How can a binder cover a patch of greasy side chains while also satisfying the hydroxyls and carboxylates around it? Burying hydrocarbon is generally favourable, but a polar group stripped of water needs a new partner. A largely helical site on a carrier domain-containing protein from Bacillaceae poses this problem for a nanobody of 112 residues.

Target sequence: MTFDQFRQLIADISHAPIEAIQEHSSFRDDIGIDSLQMVNLLVAVAEKTGVSLGNLTDSDDYVSPGNLYYALFGGN

Starting nanobody: EVQLVESGGGLVQAGGSLRLSCVASGIDLSSAVLAWYRQPPGNERDWVATIVAIITGYADSVKGRFTVSRDNAKNTLYLQMNSLEPEDTATYYCWDYFNDIWGQGTLVTVSS

Folding the sequences together gives this model.
Amino acid sequence: MTFDQFRQLIADISHAPIEAIQEHSSFRDDIGIDSLQMVNLLVAVAEKTGVSLGNLTDSDDYVSPGNLYYALFGGN
Amino acid sequence: EVQLVESGGGLVQAGGSLRLSCVASGIDLSSAVLAWYRQPPGNERDWVATIVAIITGYADSVKGRFTVSRDNAKNTLYLQMNSLEPEDTATYYCWDYFNDIWGQGTLVTVSS
Repeated sequence: MTFDQFRQLIADISHAPIEAIQEHSSFRDDIGIDSLQMVNLLVAVAEKTGVSLGNLTDSDDYVSPGNLYYALFGGN
Repeated sequence: EVQLVESGGGLVQAGGSLRLSCVASGIDLSSAVLAWYRQPPGNERDWVATIVAIITGYADSVKGRFTVSRDNAKNTLYLQMNSLEPEDTATYYCWDYFNDIWGQGTLVTVSS
């Protein structure tokens, strides 16, 4: 999954405009993701890609699309 | 208004078991991203387990020994810890993503 595909998935779930969904945007403060939307996002990513949620080891991984994407996919 | 309160910690011998509880007030745990972390003495806080809906994830060091679960009727998150080792000695915290809040922690001491 590319970062742009990930941004579109966030937009679909949050109903936020794609322009608000940037690498350093705050999920909570800038995008406005609530608790259920975050649950739905994580479930959708796991279902579409098979990626493990066990890679999310730092609470800061959940702060922004860039942090979350890197934690899930960005470790080479 | 929103609080997480951990309990169930204590002194246990190696090989023993404990169940930790995290009781939430002011939030509904049924639609939350929840995790357990632990801070060994003199060390940084380490991730232990996460539960998102029915999906769970575990740190490699606890896989097969620890189980995270929740009881939505009691608004409580659990961590069942089996086959405890001295290296599991830490203060255990629950964390809620949405509110970015931590409980006060409960101390687990595993003696050899």

All structures and outcomes here are computed predictions, and none comes from an experiment. Residues are numbered sequentially along each chain, without an antibody numbering scheme. Each round makes replacements in the parent, the best binder so far.

Round 1 makes Ser31Asp + Ile54Tyr, in the binding loops CDR1 and CDR2. The starting design has no reliable pose, so neither old residue has assignable contacts. Is predicted binding gained or reduced?

Result: Gained, and this variant becomes the parent. Asp31 rests against target Leu36 and hydrogen-bonds through its backbone to target Ser35. Tyr54 lies on target Val43 and hydrogen-bonds to target Glu47. A ring tipped with a hydroxyl plausibly suits that mixed surface, but neither replacement can be credited alone.

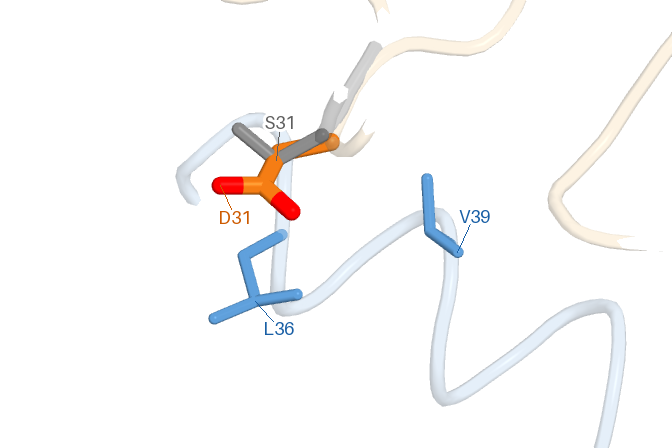
Ser31Asp is shown with the old side chain in gray, the new one in orange, and target Leu36 and Val39 in blue. These views use one predicted model apiece and draw its polar contacts as dashes; only those that persist from model to model count as bonds in the text.

Round 2 makes Val52Phe + Tyr97Arg. Val52 in CDR2 touches target Val39, Leu42 and Leu53. Tyr97 in CDR3 touches target Met38 and Tyr62, hydrogen-bonding to the latter's backbone. Is the variant predicted to bind more tightly than the parent?

Result: No; predicted binding is far weaker, and the parent stays. No dependable pose emerges. Phenylalanine may crowd the hydrophobic patch, or arginine may bring charge where a ring fits better.

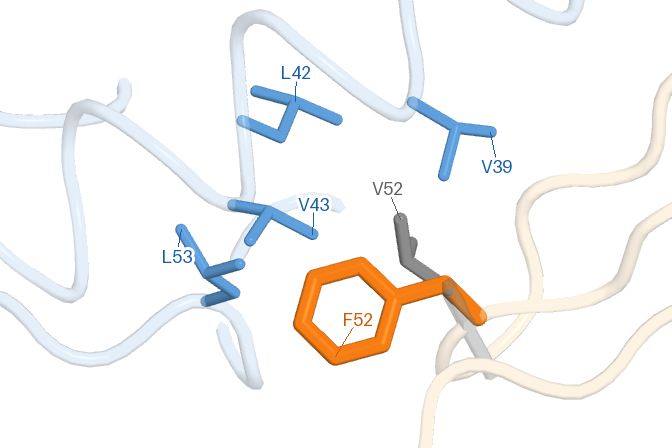
Val52Phe is shown with target Val39, Leu42, Val43 and Leu53.

Round 3 makes Tyr54His, changing the ring that meets target Val43 and Glu47. Does the variant show enhanced predicted affinity?

Result: No, it is comparable, and Tyr54 is kept. His54 only grazes those two residues and lacks the hydrogen bond, which suggests that this bond contributes little in this parent.

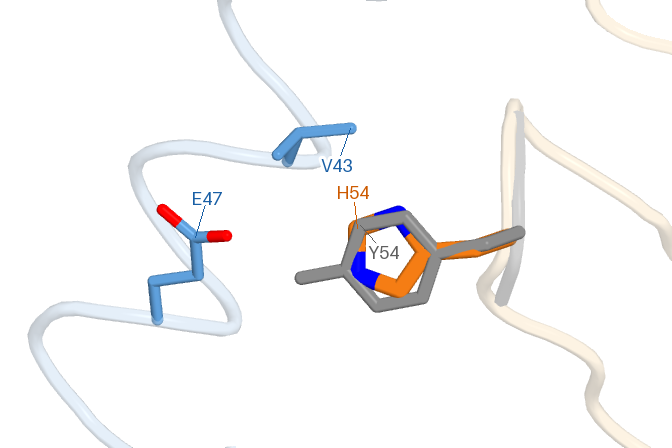
Tyr54His is shown with target Val43 and Glu47.

Round 4 makes Tyr97Arg + Phe98Leu in CDR3. Tyr97 meets target Met38 and Tyr62. Phe98 lies against target Arg28, Ile33, Asp34 and Ser35, with its backbone hydrogen-bonded to that arginine. Is modelled complex formation favoured or disfavoured?

Result: Disfavoured, so the parent stays. The binder cannot be placed with confidence. Both variants carrying Arg97 share this problem, which casts suspicion on the arginine, although neither tests it alone.

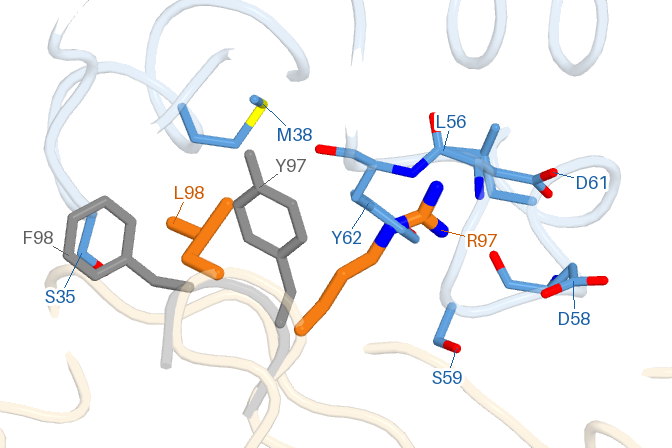
Tyr97Arg + Phe98Leu is overlaid on the parent's pose, near target Ser35, Met38, Leu56 and Tyr62.

Round 5 makes Gly57Asp in CDR2, where the glycine has no consistent contact with the target. Is predicted binding gained or reduced?

Result: Gained by a large margin, giving a new parent. Asp57 hydrogen-bonds to target Ser52 and the backbone of target Leu53, so its carboxylate probably anchors the binder to this loop. The pose shifts, bringing binder Thr50, Tyr54 and Trp95 against target Leu53, Glu47 and Thr57, respectively. Binder Asp31 and Tyr37 lose their hydrogen bonds to the target, and binder Val33 leaves target Tyr62.

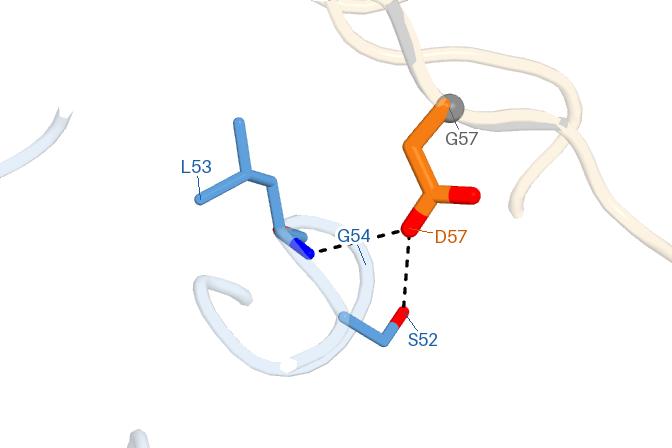
Gly57Asp is shown with target Ser52, Leu53 and Gly54, with the old binder overlaid on the new pose.

Round 6 makes Val33Ala + Tyr97His. Val33 in CDR1 only brushes target Leu42 and Leu56, while Tyr97 now lies against target Leu56, Asp58, Ser59 and Tyr62. Is the variant expected to bind more tightly than the parent?

Result: Yes, tighter binding is predicted, and both replacements carry forward. His97 touches target Leu56 and Tyr62 and hydrogen-bonds to that tyrosine, while Ala33 skims target Leu42 and Tyr62. Binder Val52, Ile55 and Asp57 gain packing with target Leu42, Ala46 and Ser52, respectively, though the bond to the backbone of target Leu53 goes. Smaller side chains may let the binder settle closer, but their separate effects are unknown.

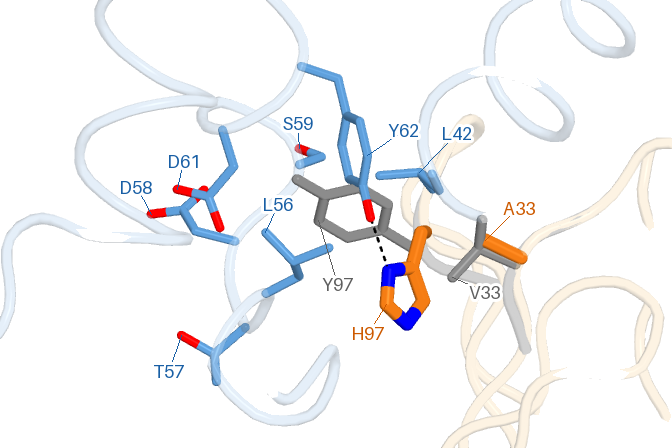
Val33Ala + Tyr97His is shown with target Leu42, Leu56, Asp58, Ser59 and Tyr62.

Round 7 makes Phe98Leu alone. Phe98 now spans target Ser35, Met38, Val39, Leu42 and Tyr62. Does the variant show enhanced computed affinity?

Result: No, it is diminished, and Phe98 stays. Leu98 still meets target Ser35, Met38 and Tyr62 but no longer packs against Val39 or Leu42. Hydrophobicity alone seems insufficient without the reach and breadth of the ring.

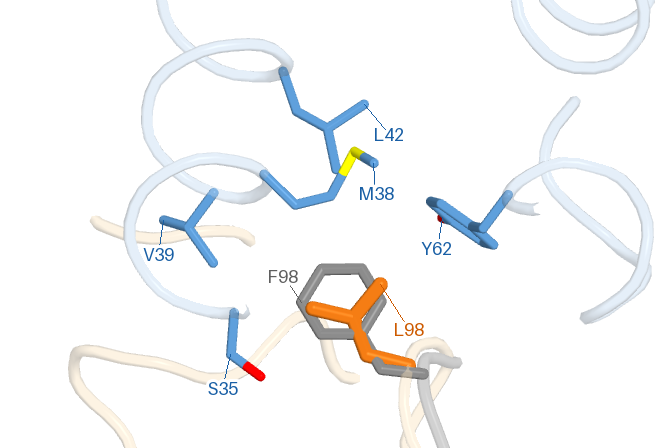
Phe98Leu is shown with target Ser35, Met38, Val39, Leu42 and Tyr62.

Round 8 makes Ala32Glu + Asp100Thr. Ala32 in CDR1 grazes target Val39, and Asp100 in CDR3 touches and hydrogen-bonds to target Ser59. Is modelled complex formation favoured or disfavoured?

Result: Strongly disfavoured, and the parent stays. Glu32 remains peripheral, while Thr100 touches target Ser59 without the hydrogen bond. Binder His97 gains a bond to the backbone of target Leu56, but binder Ile55 loses target Leu53, and binder Trp95 loses target Thr57 and Asp58. The cause could be the missing bond, the glutamate near a nonpolar surface, or both.

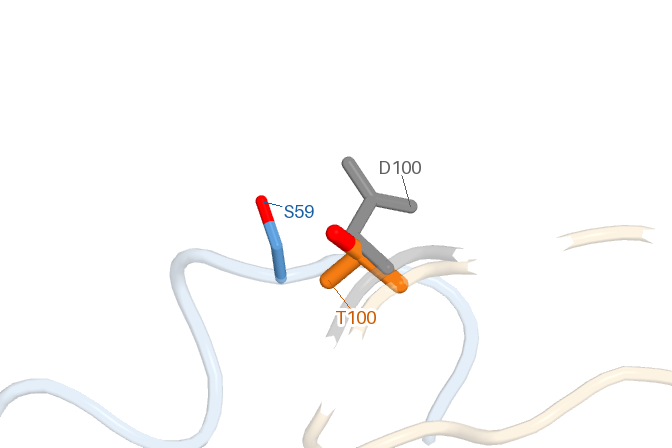
Asp100Thr is shown with target Ser59.

Round 9 makes Val52Ile + Asp57Phe. Binder Val52 sits on target Val39, Leu42 and Leu53, and Asp57 hydrogen-bonds to target Ser52. Is predicted binding gained or reduced?

Result: Greatly reduced, so neither replacement is kept. In a different pose, Ile52 touches target Leu42 and Leu53, while Phe57 takes up target Met38, Val39, Leu42 and Tyr62. The new ring may compete for the patch that binder Phe98 covers in the parent.

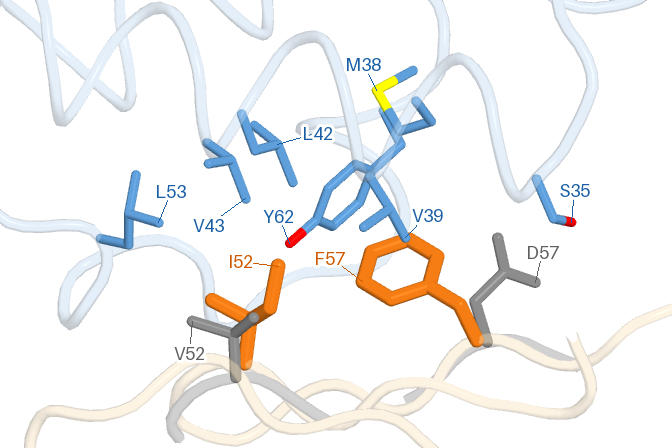
Val52Ile + Asp57Phe is shown with target Met38, Val39, Leu42, Leu53 and Tyr62, with the old binder overlaid on the new pose.

Round 10 makes Ser30Val in CDR1, where the serine just reaches target Val39. Is the variant predicted to bind more tightly?

Result: No, predicted binding is essentially unchanged, and the parent stays. Val30 only skims target Leu36 and Val39, probably burying too little surface to matter.

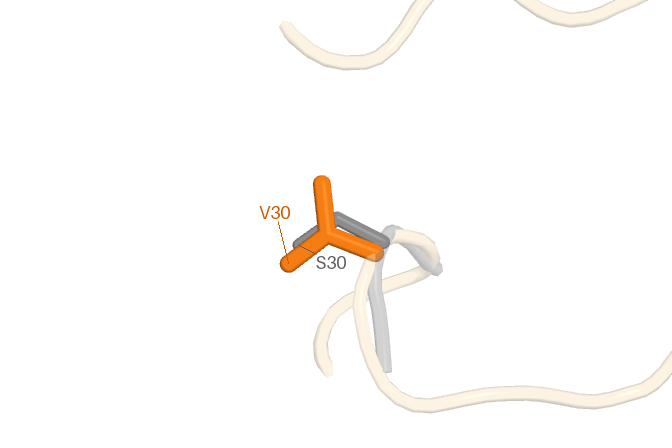
Ser30Val is shown with no target residue close enough to draw.

Round 11 makes Tyr54Gly + Asp57Phe. Tyr54 meets target Val43 and Glu47, and Asp57 bonds to target Ser52. Does the variant show enhanced predicted affinity?

Result: No, it is greatly diminished, and the parent stays. Binder Gly54 makes no lasting contact, and the pose changes, with Phe57 on target Ser35, Met38, Val39 and Leu42. As in round 9, trading a polar anchor for a ring may redirect the binder, though losing the tyrosine could also contribute.

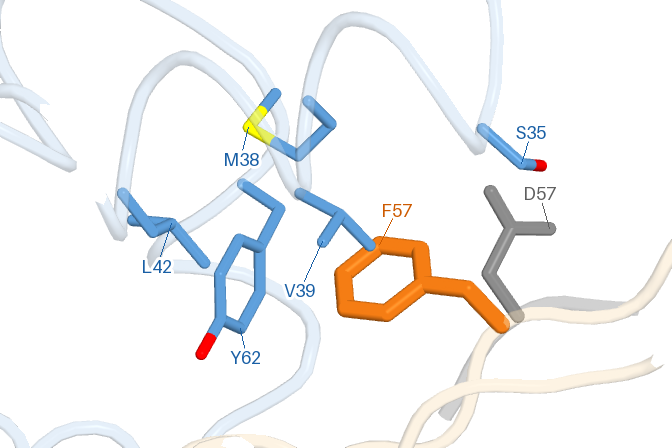
Asp57Phe is shown with target Ser35, Met38, Val39 and Leu42, with the old binder overlaid on the new pose.

Round 12 makes Trp95Asn in CDR3. The tryptophan lies across target Thr57, Asp58 and Ser59. Is modelled complex formation favoured or disfavoured?

Result: Disfavoured, and Trp95 stays. Asn95 scarcely reaches target Thr57. Binder Asp57 and His97 gain hydrogen bonds to the target backbone, and His97 also meets target Thr57, but these apparently cannot make up for the broad indole surface.

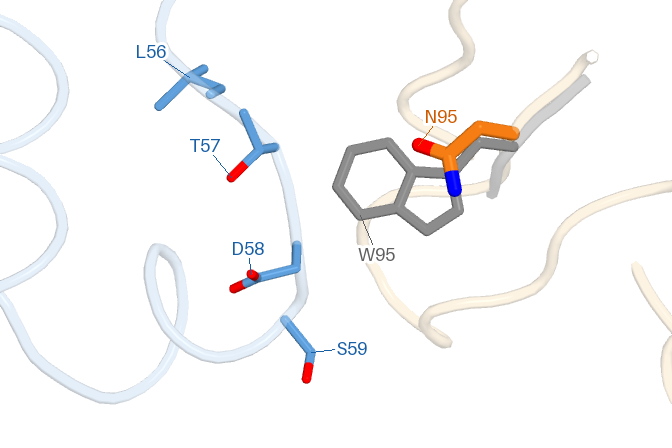
Trp95Asn is shown with target Leu56, Thr57, Asp58 and Ser59.

Round 13 makes Ser30Thr + Thr50Val. Ser30 brushes target Val39, and Thr50 in CDR2 lightly touches target Leu53 and Gly54. Is predicted binding gained or reduced?

Result: Greatly reduced, and the parent stays. Thr30 remains marginal, Val50 presses against target Leu53, and binder Asp57 loses its packing with target Ser52. The tolerance of position 30 in round 10 points tentatively to Val50, but the contacts do not explain so large a drop.

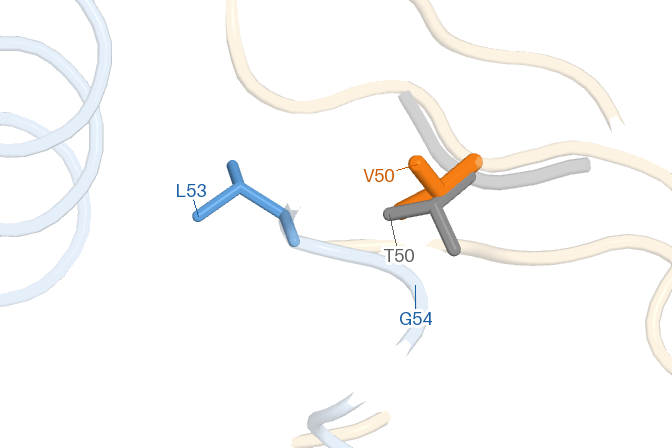
Thr50Val is shown with target Leu53 and Gly54.

Round 14 makes Asp31Pro + Phe98His. Asp31 rests on target Leu36, and Phe98 covers the patch around target Met38 and Leu42. Is the variant expected to bind more tightly?

Result: No; predicted binding is far weaker, no reliable pose remains, and the parent stays. Proline may distort CDR1, and histidine may be too small and polar for the patch.

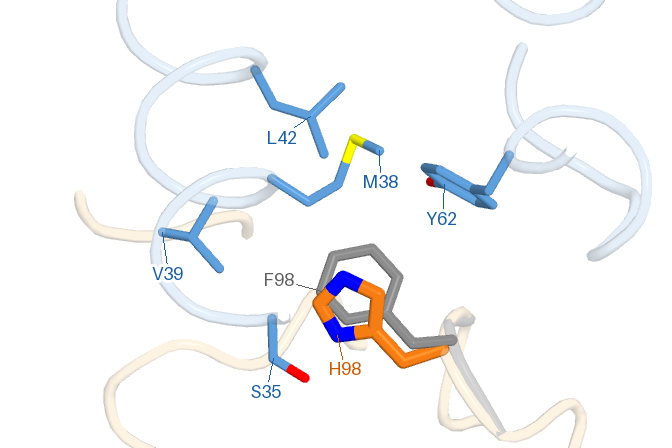
Phe98His is overlaid on the parent's pose, with target Ser35, Met38, Val39, Leu42 and Tyr62.

Round 15 makes Ala32Ser, at a residue in glancing contact with target Val39. Does the variant show enhanced computed affinity?

Result: No, it is comparable, and Ala32 is kept. Ser32 makes the same faint contact, and binder Asp57 regains its bond to the backbone of target Leu53. Either small side chain seems acceptable here.

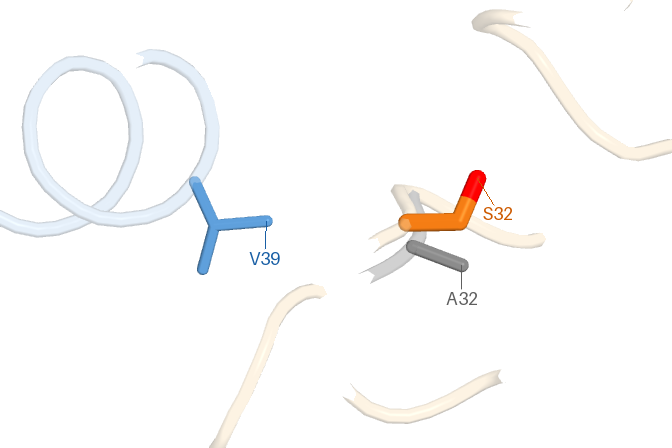
Ala32Ser is shown with target Val39.

Round 16 makes Phe98Pro + Asp100Asn. Phe98 covers target Ser35, Met38, Val39, Leu42 and Tyr62, and Asp100 bonds to target Ser59. Is modelled complex formation favoured or disfavoured?

Result: Strongly disfavoured, and the parent stays. The pose is too uncertain to assign contacts. Proline removes the aromatic ring and constrains the backbone, while asparagine removes a charge, and either could unsettle CDR3.

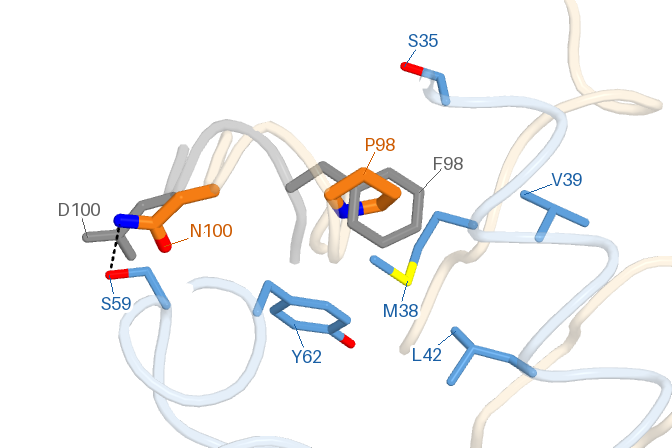
Phe98Pro + Asp100Asn is shown with target Met38, Val39, Leu42, Ser59 and Tyr62.

Round 17 makes Phe98Pro + Asp100Ser, again changing the residues on the hydrophobic patch and target Ser59. Is predicted binding gained or reduced?

Result: Greatly reduced, again without a trustworthy pose, and the parent stays. The shared proline is a likely cause, but both variants also lose the carboxylate of Asp100, so the effects cannot be separated.

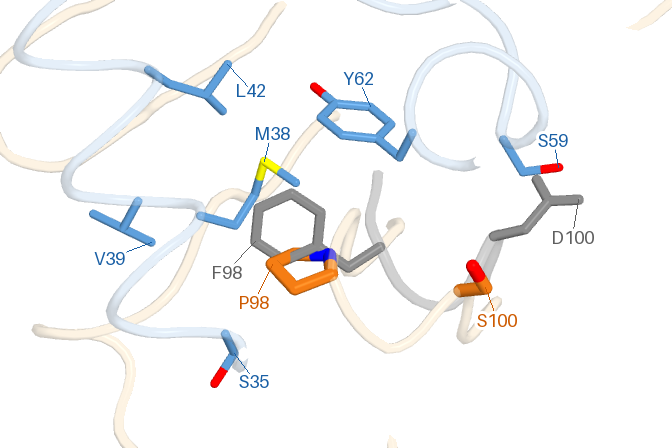
Phe98Pro + Asp100Ser is shown with target Met38, Val39, Leu42, Ser59 and Tyr62.

Round 18 makes Tyr54Val + Asp57Gly. Tyr54 contacts target Val43 and Glu47, and Asp57 contacts target Ser52. Is the variant predicted to bind more tightly?

Result: No; predicted binding is far weaker, and the parent stays. The binder sits differently, with its Val54 on target Tyr62 and its Gly57 grazing target Val39. This fits the anchoring role inferred for Asp57 in round 5, although Val54 may share responsibility.

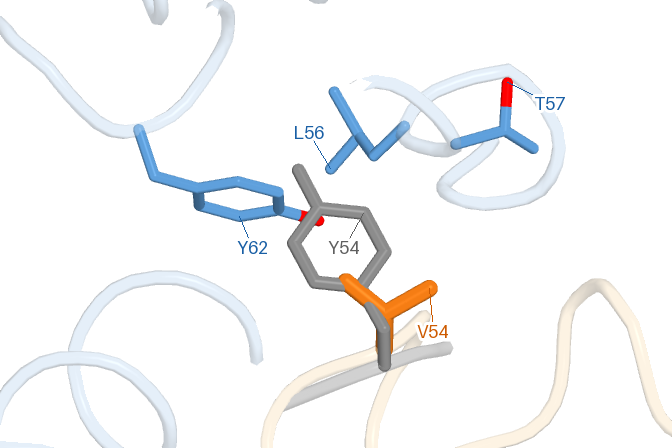
Tyr54Val is shown with target Leu56, Thr57 and Tyr62, with the old binder overlaid on the new pose.

Round 19 makes Asp31Lys, reversing the charge of the residue on target Leu36. Does the variant show enhanced predicted affinity?

Result: No, it is diminished, and Asp31 stays. Lys31 also rests on target Leu36, so the contacts leave the difference unexplained.

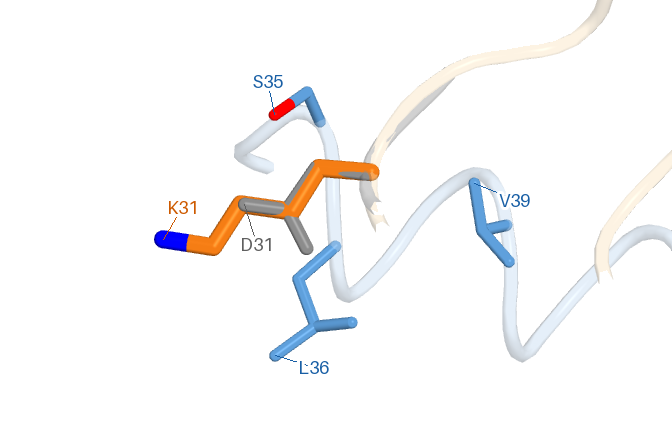
Asp31Lys is shown with target Ser35, Leu36 and Val39.

The best design is the parent from round 6, carrying Ser31Asp + Val33Ala + Ile54Tyr + Gly57Asp + Tyr97His. Its interface is confidently modelled, and it is predicted to bind far better than the start.

Final sequence: EVQLVESGGGLVQAGGSLRLSCVASGIDLSDAALAWYRQPPGNERDWVATIVAYITDYADSVKGRFTVSRDNAKNTLYLQMNSLEPEDTATYYCWDHFNDIWGQGTLVTVSS

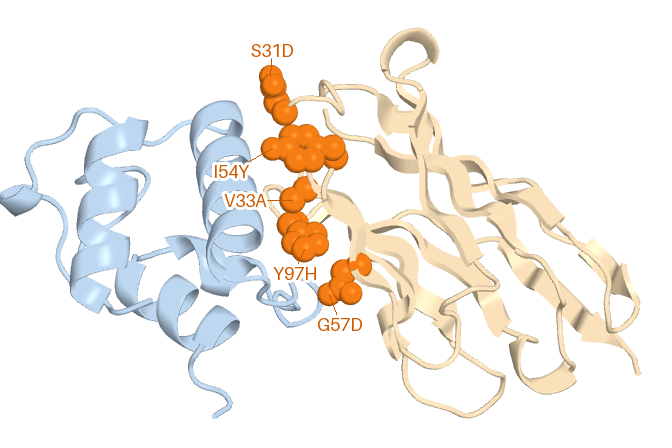
The final complex is shown with the target pale blue, the binder pale orange, and side chains that differ from the start as orange spheres.

The predictions favour a binder with a hydrophobic centre held by polar contacts at its edges. In the centre, they favour a broad nonpolar ring at binder position 98, over target Met38, Val39, Leu42 and Tyr62, with aliphatic binder Val52 and Ile55 around target Leu53. At the edges, the clearest gain comes from binder Asp57, which bonds to target Ser52. Binder Trp95 supplies a large ring across target Thr57 to Ser59, while binder His97 and Asp100 offer hydrogen bonds to target Tyr62 and Ser59. Tyrosine or histidine serves at binder position 54, aspartate is preferred to lysine at 31, and binder framework Trp47 rests on target Gly54.

The predictions argue against shrinking binder Trp95 or Phe98, or giving up Asp57. On the less certain evidence of paired replacements, they also discourage arginine at 97, proline at 31 or 98, glutamate at 32, valine at 50, larger side chains at 52, and removal of the carboxylate at 100.